User: What surface does this minibinder cover on its target, an alcohol dehydrogenase from Actinomycetes?

Target: MRAIQLDRPGGPDALTVRELPAPARADGEVLIRTIASSINPVDSKTRAMAGPERLPMTLGWDLAGVVLASDHPGFSTGDRVIAMSAQFATGRGTWADIVSLPADLLAVAPASVSLSEAATLPLAGLTALQVMDRLRLTAGQTLLVTGAAGAVGGLAVQLAAHDGITVHGLVSRPEHVDAARRLGADTATDQTGELGCYDAVFDTAGVHVPQAVKDGGKYLTVGADTVPDGLASRTLDAGPNYVEQDGAGLSRLAALVDAGALRLRIGAQFPIHQSHQAHRRAEQGGLLGKVVLTF

Starting binder: MSLKEKIKKYIKKFFEKNPDLSSKIRKKITEALFNEFQNREGNELEKLPDSELEKKIQKKAKYVKLFFEFFGGDSDDDDFDFLFF

The two are predicted to dock like this:
Amino acid sequence: MRAIQLDRPGGPDALTVRELPAPARADGEVLIRTIASSINPVDSKTRAMAGPERLPMTLGWDLAGVVLASDHPGFSTGDRVIAMSAQFATGRGTWADIVSLPADLLAVAPASVSLSEAATLPLAGLTALQVMDRLRLTAGQTLLVTGAAGAVGGLAVQLAAHDGITVHGLVSRPEHVDAARRLGADTATDQTGELGCYDAVFDTAGVHVPQAVKDGGKYLTVGADTVPDGLASRTLDAGPNYVEQDGAGLSRLAALVDAGALRLRIGAQFPIHQSHQAHRRAEQGGLLGKVVLTF
Amino acid sequence: MSLKEKIKKYIKKFFEKNPDLSSKIRKKITEALFNEFQNREGNELEKLPDSELEKKIQKKAKYVKLFFEFFGGDSDDDDFDFLFF
């Protein structure tokens, strides 16, 4: 079976499509044929920085595919499924034709979209969902989302809008202001100077806007090095969210997609043999939607 | 025993089972667990039997340990550089 392997750290050209033995299904796991995956910044960082003791390794966190074999009552052969594999915990990269994963990482894929569209959801969706669960905002409260047109930020905007939260979006490009508004932001801007003061800030872009959180508010990030200094003394909660594997969370997200509350966005698609071009496109930025890998 | 004292007890048990952890990693695990359990699940966690609470804490501690060992635990000279998702 084909897999995208990293033999040595490097740029996109360090990735090689290799033929590997198909994995056997372990007890308590589901064997899945990959239809699509996507590229996340964590994949680019792993590619650039993986230590030699971890190599060779198959990369990838996002999975959309079809069940090949299962002894779990929740999943049958032919089921369309999604998962996030945090490969540091599972040892399983998703950029492979066949993957075996613990059943509790899986959800049935949203029925209303293609598996290529569904591949955009797991990591970005769980990040947004887990942050929104941690913020515990109620209708009428205000939220700033930075990177509001991005993969994580755009899903956070949609989740917050669905819950009746007043959402202000910050984007990096003036042409993305309308995209953030179409996702459900009540207002959006590309100008940091236009920001107000909010009950919560979700800083997905690392722009460092501590002045935008009210005293007694919450300031969450997706990276520890993006947390502004001095927030602990004046916020109820400040820090990074470390995205966790969560099949039940994916089921919640899939239901929201099928209810029309979340739109999934593909910015570009590449077959597995063009993985170099896919990585270069993802690293350029500015794309509305994720870069999808098709198997 | 208070929820905070139980959390400290079960974190300490995790560190006793993992004696080779650096002080940097122990600090990161402790911070992540208290932020998660104080801010998100406090009242619901007080309702759990002690065995279920310990299981949740051990599972979370293991996940955070593996995360930092993969991305930042091998260098004492570098602050952890977090991944943008």
């Amino acid at each position: 079976m084909r897999a995208i392997q990293l033999d040595r750290p490097g740029g996109p050209d360090a990735l090689t499509v290799r033929e590997l033995p198909a994995p056997a299904r372990a007890d308590g796991e589901v064997l899945i044929r990959t239809i699509a995956s996507s590229i996340n910044p964590v994949d680019s960082k792993t590619r650039a920085m993986a230590g030699p003791e971890r190599l060779p390794m198959t990369l990838g966190w996002d999975l959309a595919g079809v069940v090949l074999a299962s002894d779990h009552p929740g999943f049958s052969t032919g089921d369309r499924v999604i998962a996030m594999s945090a490969q540091f915990a599972t040892g399983r990269g998703t950029w492979a034709d066949i993957v075996s994963l613990p059943a509790d990482l899986l959800a049935v894929a949203p029925a209303s979209v293609s598996l290529s569209e569904a591949a955009t959801l797991p990591l970005a969706g769980l990040t947004a969902l887990q942050v929104m669960d941690r913020l515990r905002l109620t209708a009428g409260q205000t939220l700033l989302v930075t990177g509001a047109a991005g993969a994580v930020g755009g899903l956070a905007v949609q989740l917050a809008a669905h819950d009746g939260i007043t959402v202000h979006g910050l984007v990096s490009r003036p042409e993305h202001v309308d995209a953030a508004r179409r996702l459900g932001a009540d207002t959006a801007t590309d100008q940091t100077g236009e920001l107000g003061c909010y009950d919560a800030v979700f800083d997905t872009a690392g722009v460092h806007v501590p002045q935008a959180v009210k005293d007694g508010g919450k300031y969450l990030t997706v990276g520890a090095d993006t947390v502004p200094d001095g927030l602990a003394s004046r916020t109820l909660d400040a820090g990074p969210n470390y995205v966790e594997q969560d099949g039940a969370g994916l089921s919640r997200l899939a239901a929201l997609v099928d209810a029309g509350a979340l739109r999934l966005r593909i910015g570009a698609q590449f077959p597995i043999h063009q993985s170099h071009q896919a990585h270069r496109r993802a690293e350029q930025g500015g794309l509305l939607g994720k870069v999808v890998l098709t198997f | 025993m208070s929820l905070k004292e139980k959390i400290k007890k079960y974190i300490k048990k995790f560190f006793e089972k993992n004696p080779d952890l650096s002080s940097k990693i122990r600090k990161k695990i402790t911070e992540a667990l208290f932020n998660e359990f104080q801010n998100r699940e406090g009242n619901e966690l007080e309702k759990l039997p002690d065995s279920e609470l310990e299981k949740k804490i051990q599972k979370k501690a293991k996940y955070v340990k593996l995360f930092f060992e993969f991305f930042g635990g091998d260098s004492d000279d570098d602050d952890f550089d977090f991944l943008f998702f």

Advisor: It covers hydrophobic patches bordered by charged residues, mainly using its third helix and tail. All structures and binding outcomes here are computed, not measured.

User: Binder Y63 contacts target A86, F88, A89, V243 and E244, and F67 meets target F88 and Y242. R40 grazes target R136, and L83 target K45 and V222. Should I expect R40L/Y63I/F67Q/L83M to change binding?

Advisor: Yes, predicted binding worsens, so the start remains our reference, the best design so far. I63 keeps only target E244, losing a hydrogen bond to target V243's backbone. Removing two aromatic rings may hurt, but no substitution is isolated.

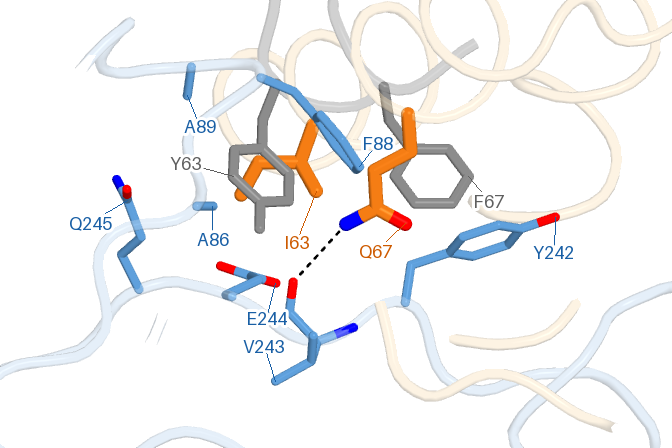
Y63I/F67Q near target F88, Y242 and E244, with old side chains gray, new ones orange and the target blue. Throughout, dashed lines are the polar contacts of just the one model drawn; some don't hold up in repeat predictions, and the text doesn't count them.

User: Binder R40 skims target R136. Does the R40E variant lose affinity?

Advisor: No, it gains predicted affinity and becomes the reference. E40 makes no lasting contact; removing a positive charge near the target arginine may relieve repulsion.

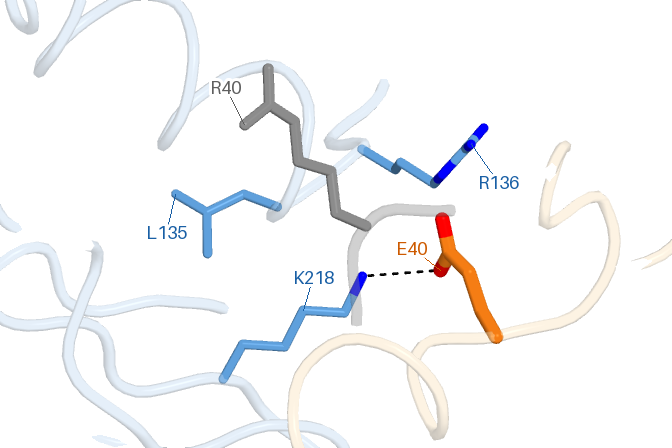
R40E near target R136, with the old binder laid onto the new pose.

User: Binder E36 rests against target R134. Is binding impaired by E36Q?

Advisor: No, predicted binding is preserved, and the reference stays. Q36 keeps that contact, suggesting the charge is dispensable.

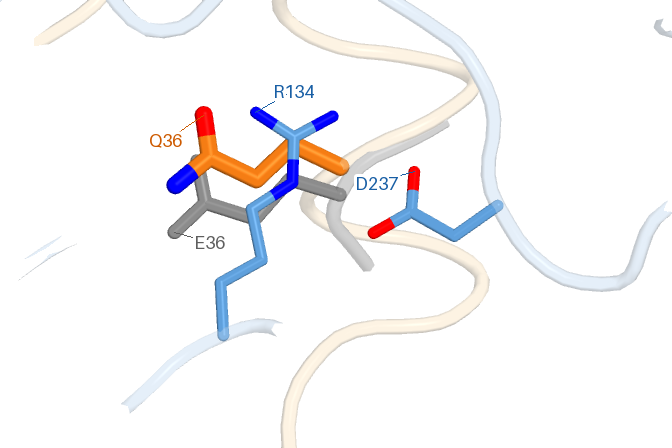
E36Q beside target R134 and D237.

User: Binder F82 touches target K45 and M49, and L83 target K45, A205, G206 and D225. E44 brushes target R136, while E41 has no stable partner. Will E41I/E44D/F82G/L83I leave binding intact or change it?

Advisor: Change it for the better, by prediction, making this the reference. G82 forms backbone hydrogen bonds with target A224 and D225, as binder F84 does with target G223. I83 meets target A205, V222 and D225; I41 and D44 lack steady contacts. Glycine's flexibility may let the tail follow this target loop, though the substitutions came together.

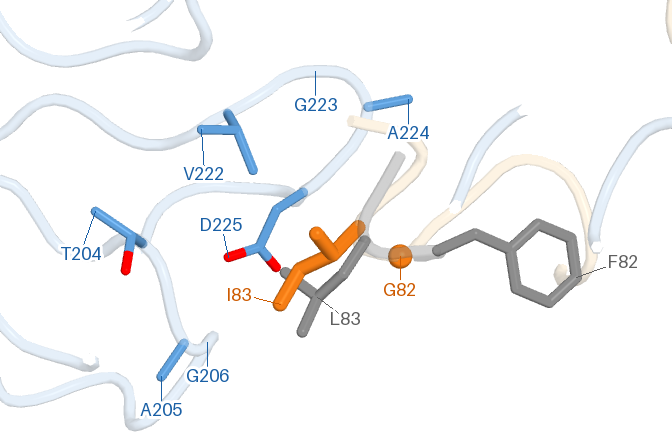
F82G/L83I near target A205, V222, A224 and D225.

User: Binder E36 pairs with target R134. F67 contacts target F88, A224 and Y242; F70, target T46, R54, M57 and F88; F71, target V42, K45, T46 and M49. Does E36R/F67Y/F70Y/F71I lose affinity?

Advisor: Yes, the predicted loss is large. R36 pairs with target E244 and both tyrosines retain target F88, but I71 hardly reaches the target and binder G82 loses its backbone bonds. Isoleucine may underfill the phenylalanine's site, though any of the substitutions could contribute.

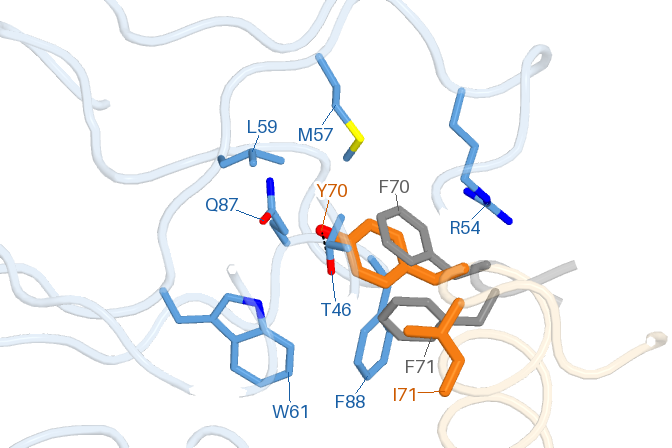
F70Y/F71I near target T46, R54, M57 and F88.

User: Binder D81 hydrogen-bonds to target T226. Does D81N impair binding?

Advisor: No, modelled binding is preserved, and the reference keeps D81. N81 makes the same bond, which apparently needs no charge.

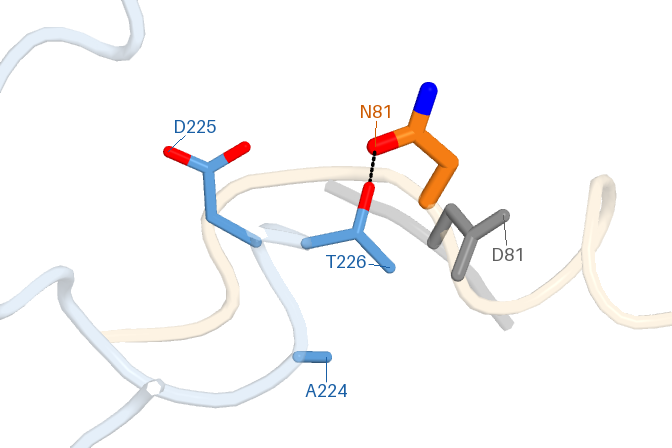
D81N beside target D225 and T226.

User: Binder Y63 lies against target F88 and its neighbours, hydrogen-bonding to target V243. Should I expect Y63R to change binding?

Advisor: Yes, predicted binding is far worse. The variant cannot be placed reliably, leaving its contacts unknown. Flexible, charged arginine probably replaces the ring poorly in this largely nonpolar site.

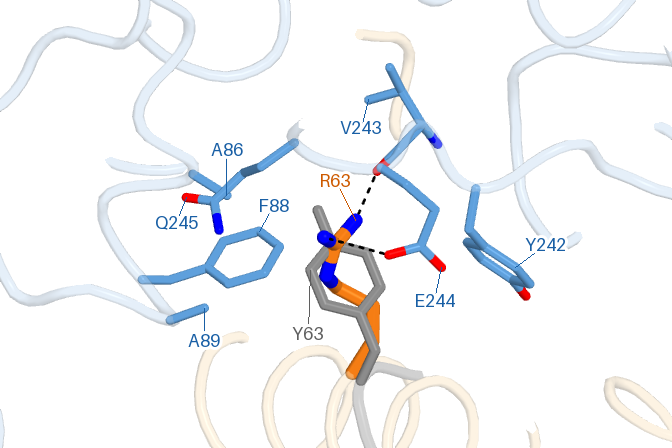
Y63R with target A86, F88, A89 and V243.

User: Binder K28 hydrogen-bonds to target T226, and L66 touches target F88. F71 lies along the target's V42–M49 stretch, and I83 against target A205, V222 and D225. Does K28R/L66K/F71W/I83Y lose affinity?

Advisor: Yes, computed affinity falls sharply. K66 and W71 keep most contacts, but R28 loses the hydrogen bond and Y83 only grazes the target. Bulkier rings may displace the tail, although the cause isn't isolated.

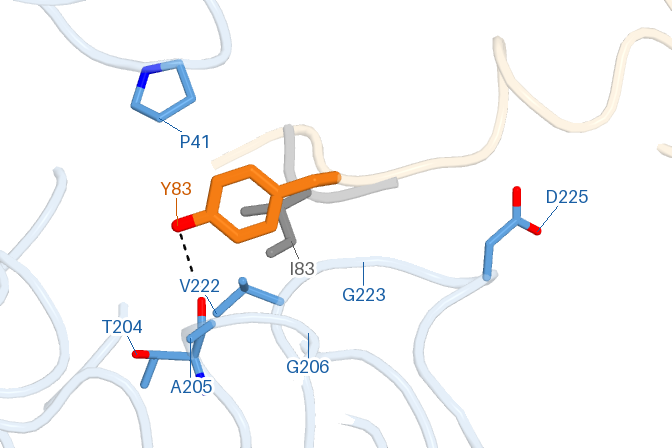
I83Y near target A205, V222 and G223.

User: Beside I83, binder F84 touches target K45, M49 and A224, with backbone bonds to target V42 and G223. Is binding impaired by I83Y/F84S?

Advisor: Yes, it is predicted to weaken. Y83 shifts to target V42 and K45, while S84 makes only glancing contact. Tyrosine seems to compensate incompletely for the missing phenylalanine.

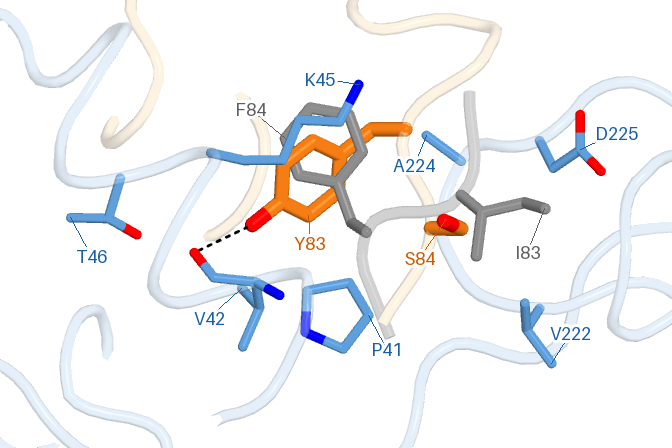
I83Y/F84S near target V42, K45 and A224.

User: Binder K60 forms a salt bridge with target E244, E69's backbone bonds to target R54, and I83 meets target V222. F85 nestles among target V42, W61, L123 and V243. Will K60R/E69W/I83L/F85Y leave binding intact?

Advisor: No, predicted binding becomes much worse, with no dependable arrangement to inspect. Burying Y85's hydroxyl in a hydrophobic pocket is one possible cost among several.

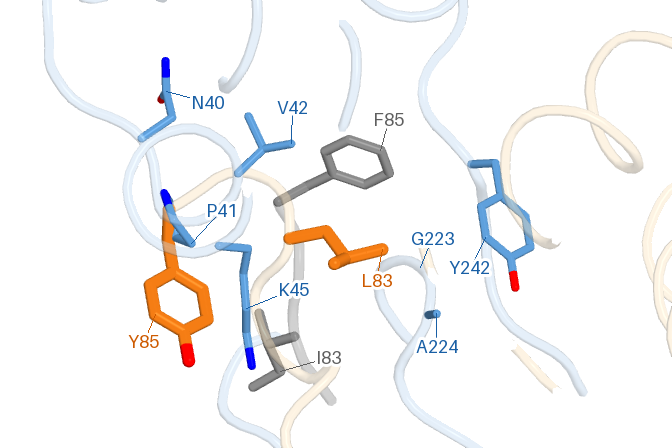
I83L/F85Y near target P41, V42 and Y242, with the variant laid onto the earlier design's pose.

User: Binder F70 touches target T46, R54, M57 and F88. Does the F70W variant lose affinity?

Advisor: No, predicted affinity is preserved, and the reference keeps F70. W70 hydrogen-bonds to target T46 and reaches target Q87, but binder Y63 and F84 lose contacts, perhaps offsetting that.

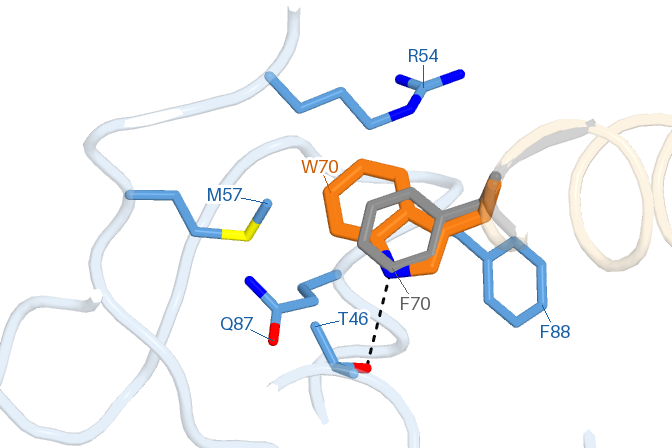
F70W among target T46, R54, M57, Q87 and F88.

User: Binder N35 hydrogen-bonds to target A238's backbone, and V64 touches target Y242. Is binding impaired by N35S/V64L?

Advisor: Not at all; predicted binding is enhanced, and this becomes the reference. S35 keeps that bond and adds others to target R134 and D237. L64 still meets target Y242, whose backbone now bonds to binder K60. Small, polar serine may fit more closely, though either substitution could be responsible.

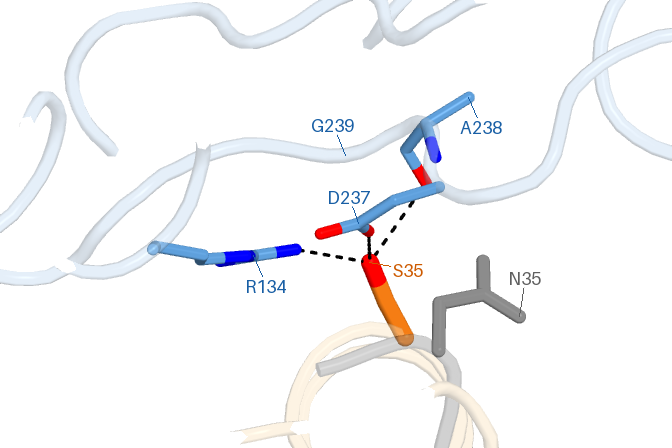
N35S beside target R134, D237 and A238.

User: Binder S35 holds those bonds, while N43, E69 and F80 brush target R136, R54 and A224, respectively. Should I expect S35E/N43W/E69W/F80I to change binding?

Advisor: Yes, greatly for the worse in the prediction, which yields no trustworthy placement. Glutamate may repel target D237, but E69W also appeared in another much weaker variant.

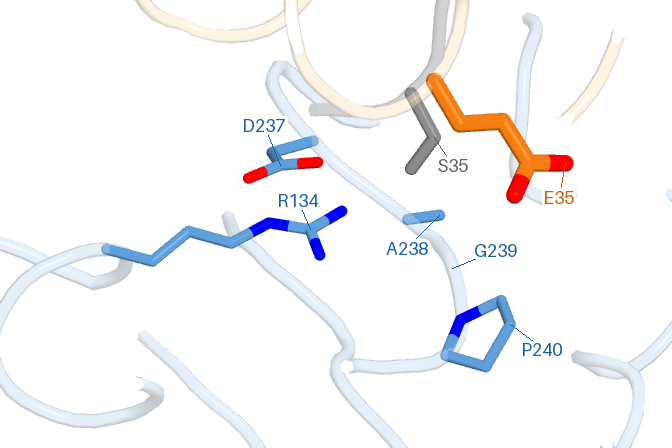
S35E with target R134, D237 and A238.

User: Binder E40 lightly touches target R136. Does E40D lose affinity?

Advisor: No, computed affinity holds, and the reference stays. D40 has no persistent contact, consistent with charge mattering more than reach here.

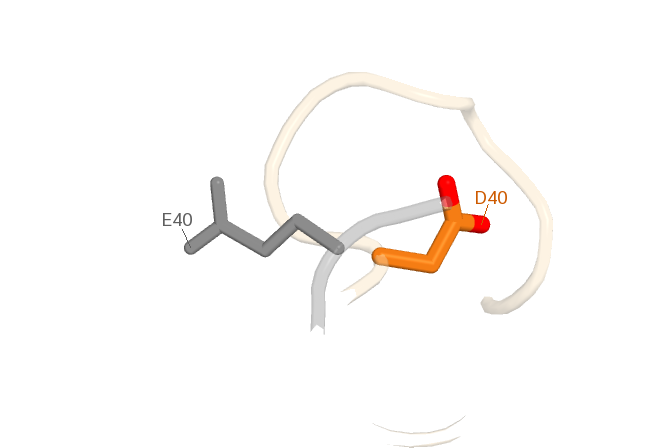
E40D, with no target residue close enough to draw.

User: Binder F67 sits among target F88, A224 and Y242. Is binding impaired by F67K?

Advisor: Yes, severely, according to the prediction. No reliable complex emerges, but lysine probably sacrifices aromatic packing and brings charge into a nonpolar site.

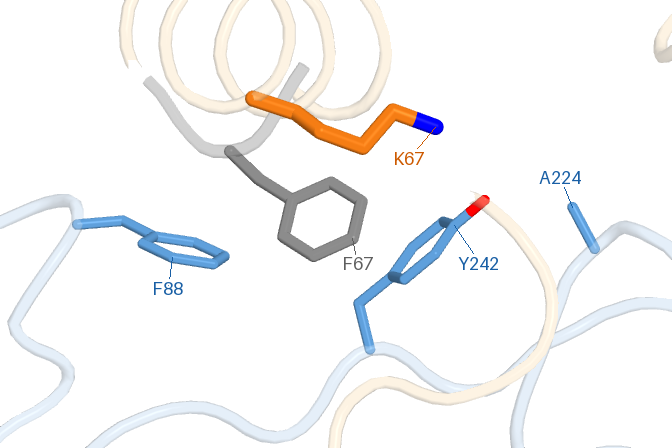
F67K with target F88, A224 and Y242.

User: Which design comes out best?

Advisor: The one carrying N35S/R40E/E41I/E44D/V64L/F82G/L83I, predicted to bind far better than the start.

Final binder: MSLKEKIKKYIKKFFEKNPDLSSKIRKKITEALFSEFQNEIGNDLEKLPDSELEKKIQKKAKYLKLFFEFFGGDSDDDDFDGIFF

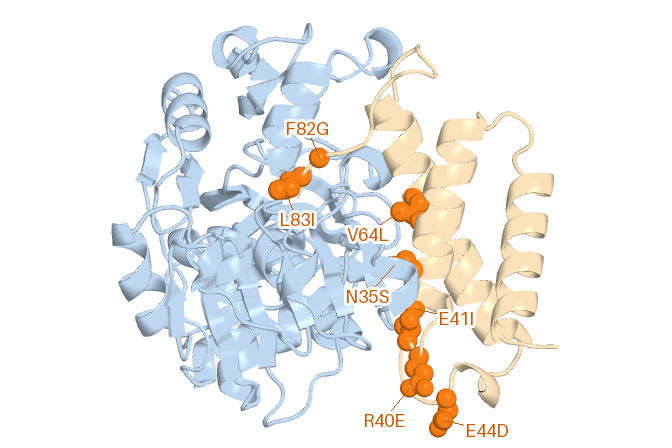
The final complex, with the target pale blue, the binder pale orange and substituted side chains as orange spheres.

User: What does this target want from a binder?

Advisor: The predictions favor an aromatic helix face, with binder Y63 and F67 around target F88, and F70 and F71 near target T46; tryptophan is tolerated at 70. In the tail, they favor flexible G82 for backbone pairing, aliphatic I83, and phenylalanines at 84 and 85. Small, polar S35, hydrophobic L64 and positive K60 complete the interface, though their support, like the tail's, comes from combined substitutions.

At the binder's edge, an acid is preferred to arginine at 40, while 36 and 81 accept neutral amides. The predictions argue most clearly against positive side chains at 63 and 67, and more tentatively against tyrosine at 83 or 85, glutamate at 35, tryptophan at 69, and replacing F71 or F84.